# Designing an antibody Fv against a Deinococcus DUF7669 domain-containing protein

Target sequence: MTCRDEILSVIRRLIQDRPDGEFGLSEVIQAMRTERSPYHKGTIMSYITSFMCANAPSARYRKYNDLERVGRGRYRLREPHWLPS

Starting Fv, with heavy chain (HC) and light chain (LC) each numbered sequentially: VH: DVQLQESGPSLVKPSQTLSLTCSVTGDSISIRYWSWIRKFPGNRLEYMGYVAYSGEPDYNPSLKSRISITRDTSKNQYYLDLNSVTTEDTATYYCANLKRNYWGQGTLVTVSA VL: DIVLTQSPATLSVTPGNSVSLSCRASQSVIKDLHWYQQKSHESPRLLIKFANQLSSGIPSRFSGSGSGTDFTLSINSVETEDFGMYFCQQAFSKPLTFGGGTKLEIK

Modelled complex:
Amino acid sequence: MTCRDEILSVIRRLIQDRPDGEFGLSEVIQAMRTERSPYHKGTIMSYITSFMCANAPSARYRKYNDLERVGRGRYRLREPHWLPS
Amino acid sequence: DVQLQESGPSLVKPSQTLSLTCSVTGDSISIRYWSWIRKFPGNRLEYMGYVAYSGEPDYNPSLKSRISITRDTSKNQYYLDLNSVTTEDTATYYCANLKRNYWGQGTLVTVSA
Amino acid sequence: DIVLTQSPATLSVTPGNSVSLSCRASQSVIKDLHWYQQKSHESPRLLIKFANQLSSGIPSRFSGSGSGTDFTLSINSVETEDFGMYFCQQAFSKPLTFGGGTKLEIK
């Protein structure tokens, strides 16, 4: 189980009924806190804003292409077929 | 209302290609993900793969060398081709959109000499 | 692949009684676990999404619980139309996998 895995699971549940598939960084942090995630806020932020974001401002730390930044603190999941609707 | 309907041969010989069509009415295939799922004798379900609205497919690794999922947006259809079949490929095949919870009624394909 | 193990394989129940069906994952799927019903000669029907969320149009006698590796589908006061196969399905990791199913039958 990785931080990325928990983040993706939370995002899928947050956006399941959203036509645009968009979510806020703070929403994911709050949801993971509610679910008692062991990861610190800073770690979660680094994954969403950098490691998992295909169009992050710096490509140096990007490891995955899960997310797309669509505005200040706003993101979209790039592979939505994993979501029942 | 959205309807999905599988069509194709009900009998295929070993080593041949199993080819099925899913016809979709009531929705456009160009805006969604479309999947194939099969149910073996004994009630085991297997997810086979999808074709995305971009036309890009994704396949279960267990089938990757044998499977092709394609579409024709002008006909509002998508397709399954499974190469080099054996009797172990005998199953009921479903087309589906899991996100929208759309399912075809299923078609039994028997692989037999 | 994530293996989903359902138990029991067959569950006999008198209508009006309540039952619970188990699904255990070979590794954590967090809450990315869905439940389907399939009656004879029908397509699968989504009952529960994300472990515990009732799908649209599904009667409230169905409920789901669990997270991680252990999940339960509960049917309060089983009705005659509830007999059939029940499958869990994980959407956590590729490839998507289904459990082996539980057959719910009349006692």

The structures and binding effects described here, however plausible, are computed predictions rather than measurements.

## Round 1

What happens when the starting design takes HC Y33S, LC D32N and LC S93N together?

Prediction: Computed binding is far weaker. Originally, HC Y33 rests against target P80, while LC D32 hydrogen-bonds to target S9 and forms salt bridges with target R12 and R13. LC S93 has no stable contact. The variant cannot be placed reliably, so the cause is uncertain, but neutralizing an aspartate beside two arginines is a likely cost.

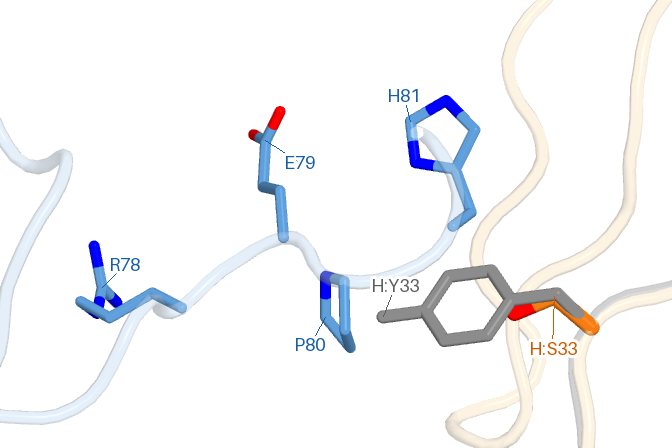
HC Y33S overlaid on the earlier pose, with the old side chain gray, the new one orange, and target R78, E79, P80 and H81 blue. The close-ups each come from a single predicted structure, whose polar contacts are dashed; only those that persist from model to model count as bonds in the text.

## Round 2

How do LC D32S and LC F92T fare as a pair?

Prediction: The predicted effect is strongly negative. Serine cannot reproduce the salt bridges of LC D32, and threonine lacks the ring that LC F92 lays against target M1 and D5. Either loss could matter, and no dependable complex emerges to clarify this.

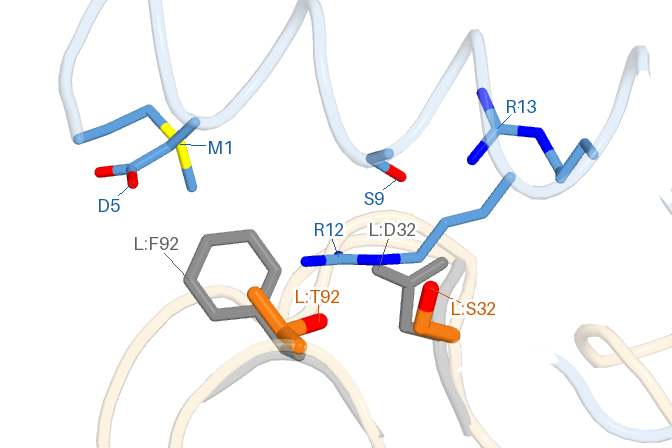
LC D32S and F92T overlaid on the earlier pose, with target M1, D5, S9, R12 and R13.

## Round 3

What follows from combining HC Y33N, L98I and K99R?

Prediction: Predicted binding is stronger, and this becomes the current lead. HC N33 hydrogen-bonds to the backbone of target P80, where tyrosine only packed, and touches target H81. HC R99 trades lysine's hydrogen bonds to target S85 for a salt bridge with target E79 and contact with W82.

HC I98 loses leucine's faint touch on target P84, and LC L96 leaves target W82. The new polar pairings may explain the gain, though no replacement is tested alone.

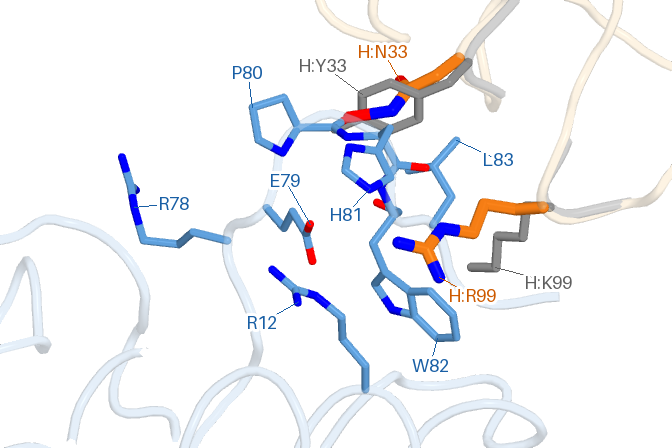
HC K99R and Y33N, with target E79, P80, H81 and W82.

## Round 4

How does the current lead respond to HC R99S, LC A91D and LC K94T?

Prediction: Modelled binding weakens sharply. Serine removes the charge that HC R99 pairs with target E79. LC A91 and K94 only graze target R12 and H81, respectively, before the change. Losing the arginine is a plausible cause, but the variant has no trustworthy pose in which to check its contacts.

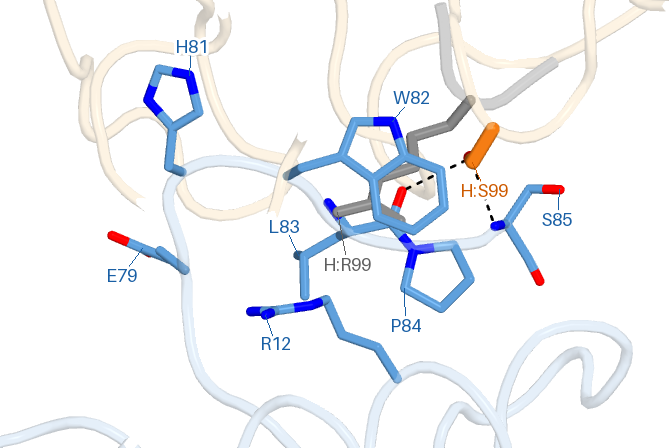
HC R99S, with target R12, E79, H81, W82 and L83.

## Round 5

What do HC Y53H and LC I30F do together?

Prediction: Their predicted effect is negative. HC H53 gives up tyrosine's contact with target L83. LC F30 touches target M1, E6 and S9, as isoleucine does, but nearby LC D32 loses its salt bridge to target R13. The larger ring thus seems to offer little to offset the losses.

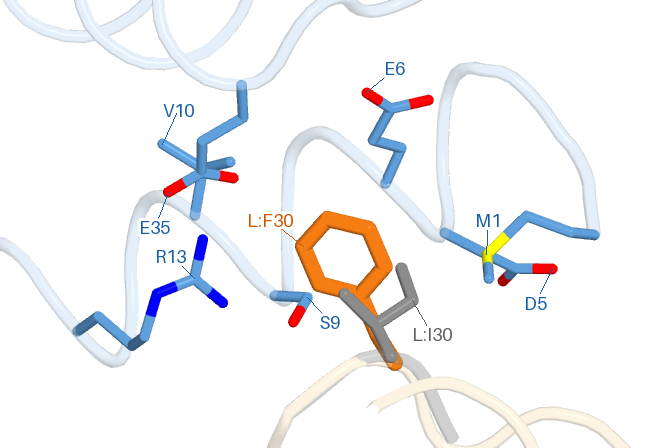
LC I30F, with target M1, E6, S9 and R13.

## Round 6

What if HC Y50V is the only replacement?

Prediction: Binding is predicted to be stronger, and the valine is carried forward. Tyrosine lies against target P80, whereas valine meets target H81. HC I31 and R32 also gain contacts with target S85, and LC K94 settles against target H81. The smaller side chain may let the target's C-terminal loop sit closer.

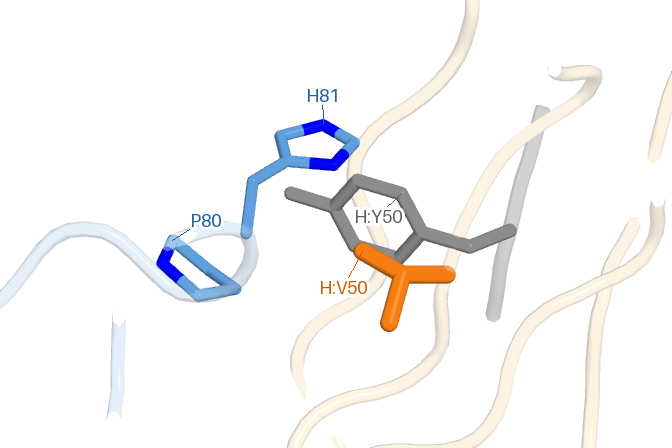
HC Y50V, with target P80 and H81.

## Round 7

Which way does LC F92L move the design?

Prediction: Toward weaker computed binding. LC F92 covers target M1 and D5, and its backbone hydrogen-bonds to target R12. Leucine merely brushes target D5, S9 and R12. The pose shifts: HC Y53 reaches target E79, but HC I31 and R32 release target S85, and HC N33 loses its bond to target P80. These distant losses probably contribute.

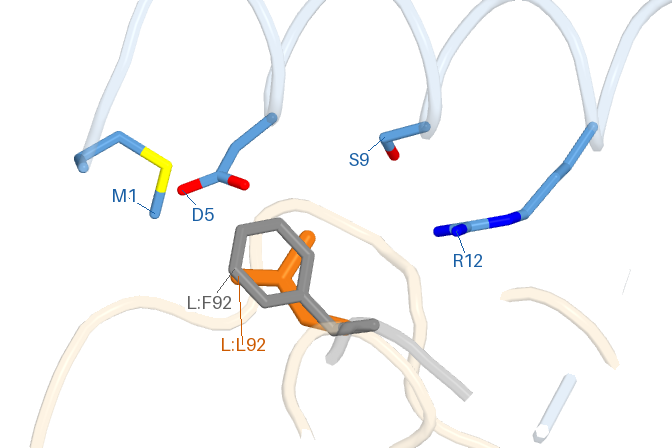
LC F92L, with target M1, D5, S9 and R12.

## Round 8

What happens when LC F92L comes with LC L96Y?

Prediction: The predicted effect is positive, and both replacements join the current lead. LC Y96 keeps leucine's contacts with target H81 and W82 and adds a hydrogen bond to target E79. LC L92 now retains the contact with target D5 and the backbone bond to R12.

HC Y47 and I98 close against target W82, and HC N33 switches its bond from the backbone of target P80 to that of H81, although HC I31 and R32 again release target S85. Since F92L alone is unfavorable, the gain points to Y96, whose hydroxyl suits an acidic neighbor.

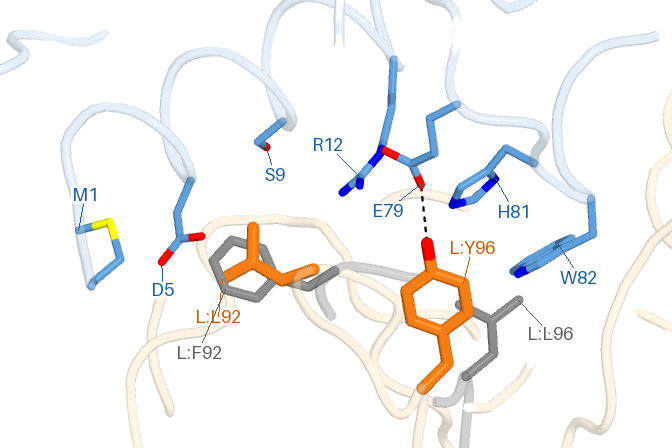
LC F92L and L96Y, with target D5, R12, E79, H81 and W82.

## Round 9

What is the effect of HC R99N?

Prediction: Expected binding is weaker. In the current lead, HC R99 forms a salt bridge with target D17, bonds to the backbone of target L83, and lies along L83, P84 and S85. Asparagine keeps only the L83 interactions, apparently lacking the reach and charge for the rest. HC R100 picks up target S85, but LC K49 and Q89 lose target L83 and W82, respectively.

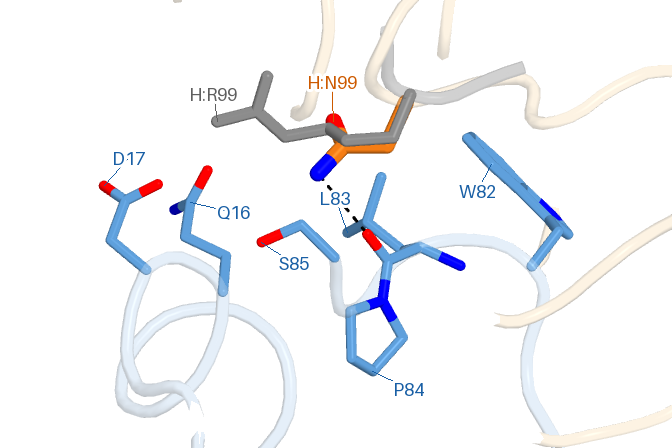
HC R99N, with target D17, L83, P84 and S85.

## Round 10

How do HC D58Q, LC I30F and LC L92K perform together?

Prediction: Predicted binding is much weaker. All three original residues touch the target: HC D58 at P80, LC I30 at M1, E6 and S9, and LC L92 at D5 and R12. The variant finds no convincing pose, so contacts cannot tell us which replacement is responsible.

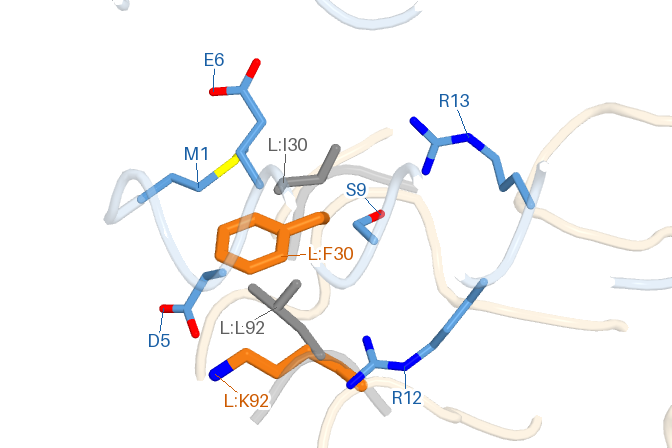
LC I30F and L92K, with target M1, D5, E6, S9 and R12.

## Round 11

Where does HC R99Q leave the design?

Prediction: The computed effect is negative. Glutamine still touches target L83 and reaches target D17, but a hydrogen bond replaces the salt bridge, and its contacts with target P84 and S85 disappear. Changes elsewhere are mixed. Together with asparagine, this suggests that the position benefits from both length and positive charge.

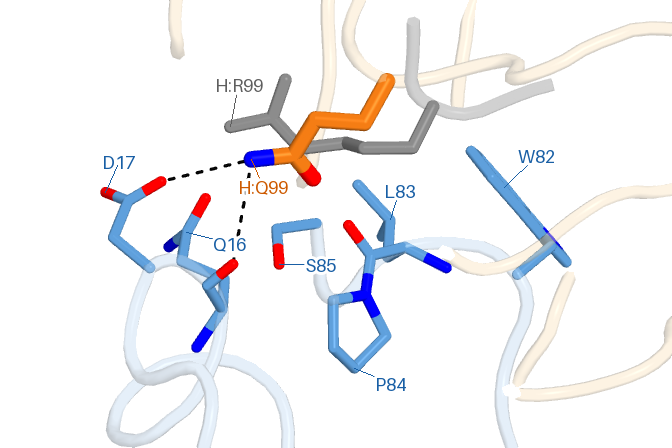
HC R99Q, with target D17, L83, P84 and S85.

## Round 12

What comes of HC I98L with LC D32S and F50D?

Prediction: Binding is modelled as far weaker. In the current lead, HC I98 touches target W82, LC D32 pairs with target R12, and LC F50 spans target R12, R13, Q16 and L83. The variant's placement is unresolved. Losing both a salt bridge and a broad aromatic surface probably outweighs any attraction between the new aspartate and those arginines.

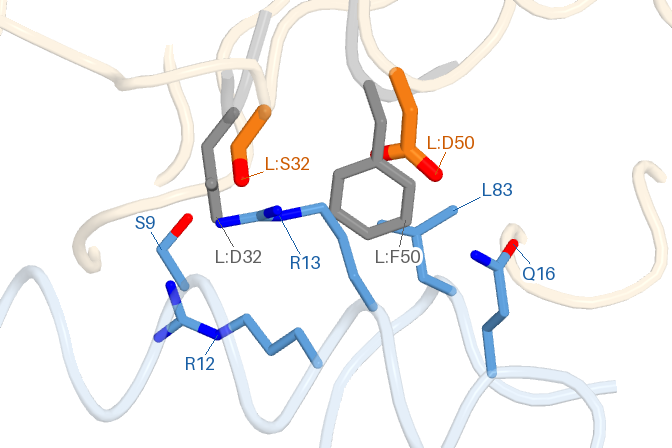
LC F50D and D32S overlaid on the earlier pose, with target S9, R12, R13, Q16 and L83.

## Round 13

How does the pair LC Q53H and A91W compare with the current lead?

Prediction: Its predicted effect is large and negative. LC H53 preserves the hydrogen bond to target Q16 and adds packing there. LC W91 keeps the backbone bond to target R12 but loses alanine's contact with target W82. HC N33 and V50 also lose target H81, and HC Y47 loses W82, suggesting that the bulky tryptophan displaces this loop.

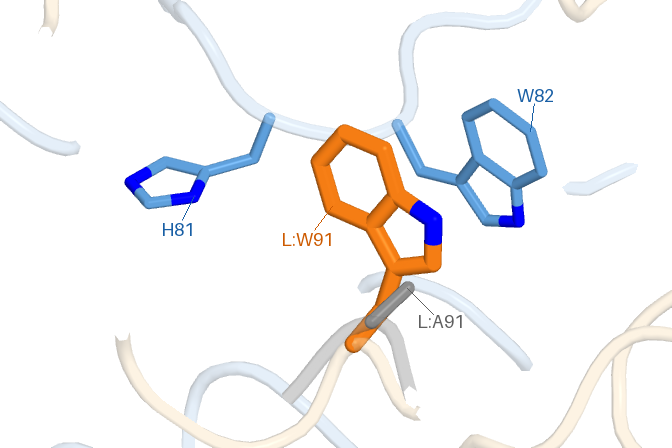
LC A91W, with target H81 and W82.

## Round 14

What does LC I30R do on its own?

Prediction: Computed binding becomes much weaker. Arginine retains isoleucine's contacts and adds salt bridges to target E6 and E35 and a hydrogen bond to target S9. However, its charge sits near target R13, while HC V50 loses target H81 and LC K49 loses target L83. Repulsion and the cost of stripping water from a charge may outweigh the added bonds.

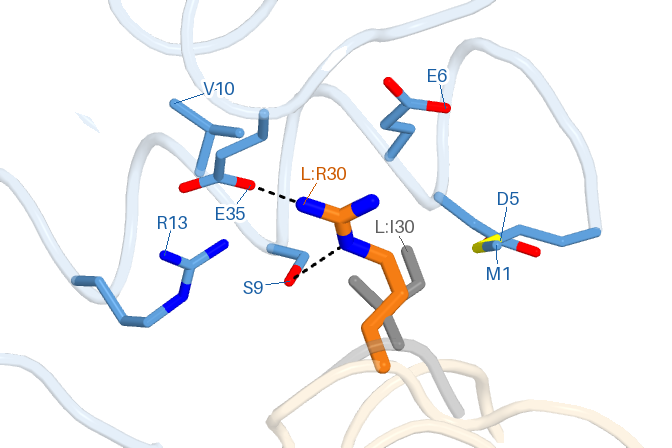
LC I30R, with target M1, E6, S9, R13 and E35.

## Round 15

What results from HC N33F, LC S28N and LC L92I?

Prediction: The modelled effect is strongly negative. HC F33 lies against target P80 and P84 but loses asparagine's bond to the target H81 backbone. LC I92 preserves leucine's contacts, and LC N28 loses only a glancing touch on target M1. LC Y96 lets go of target E79 and H81, though LC K94 gains a salt bridge to E79. Disruption around this loop seems likely, but no replacement is isolated.

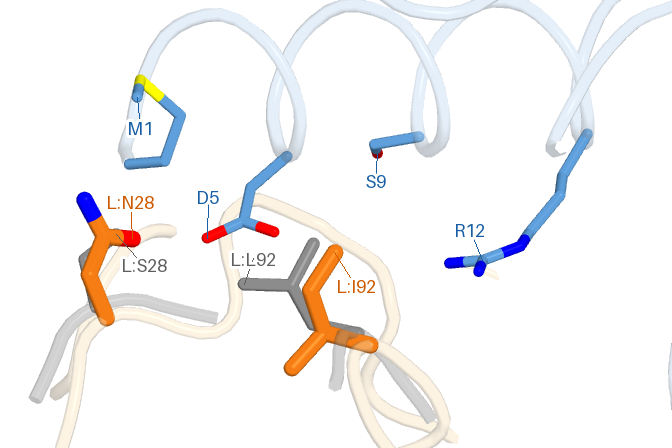
LC L92I and S28N, with target M1, D5, S9 and R12.

## What the predictions favor

The best design comes from round 8 and carries HC Y33N, Y50V, L98I and K99R with LC F92L and L96Y. Its predicted binding is far stronger than the starting design's, and its interface is confidently modelled.

Final sequence: VH: DVQLQESGPSLVKPSQTLSLTCSVTGDSISIRNWSWIRKFPGNRLEYMGVVAYSGEPDYNPSLKSRISITRDTSKNQYYLDLNSVTTEDTATYYCANIRRNYWGQGTLVTVSA VL: DIVLTQSPATLSVTPGNSVSLSCRASQSVIKDLHWYQQKSHESPRLLIKFANQLSSGIPSRFSGSGSGTDFTLSINSVETEDFGMYFCQQALSKPYTFGGGTKLEIK

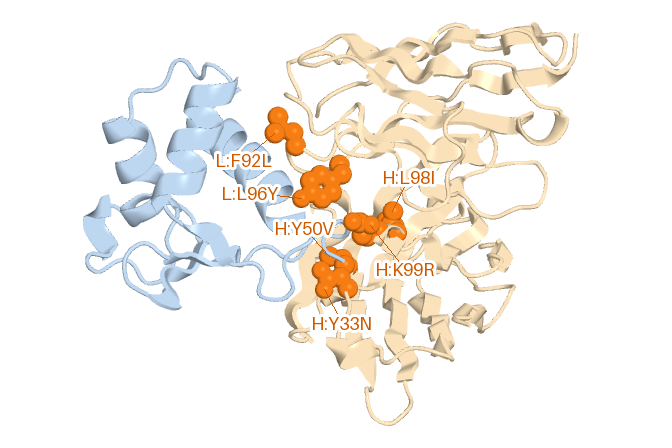
The final complex, with the target pale blue, the binder pale orange, and side chains that differ from the start as orange spheres.

Along the target's N-terminal helix, the predictions favor an aliphatic LC I30, an acidic LC D32 facing target R12, and an aromatic LC F50. Support for the latter two comes from contacts and combined replacements.

At the target's C-terminal loop, they favor a compact HC V50, hydrogen bonding from HC N33 and LC Y96, and close packing around target W82, including a small LC A91. A long, positive HC R99 links this loop to target D17.

The predictions disfavor arginine at LC 30, neutral amides at HC 99, and LC L92 without Y96. Combinations that neutralize LC 32 or put bulky rings at LC 91 or in place of HC N33 also fare poorly.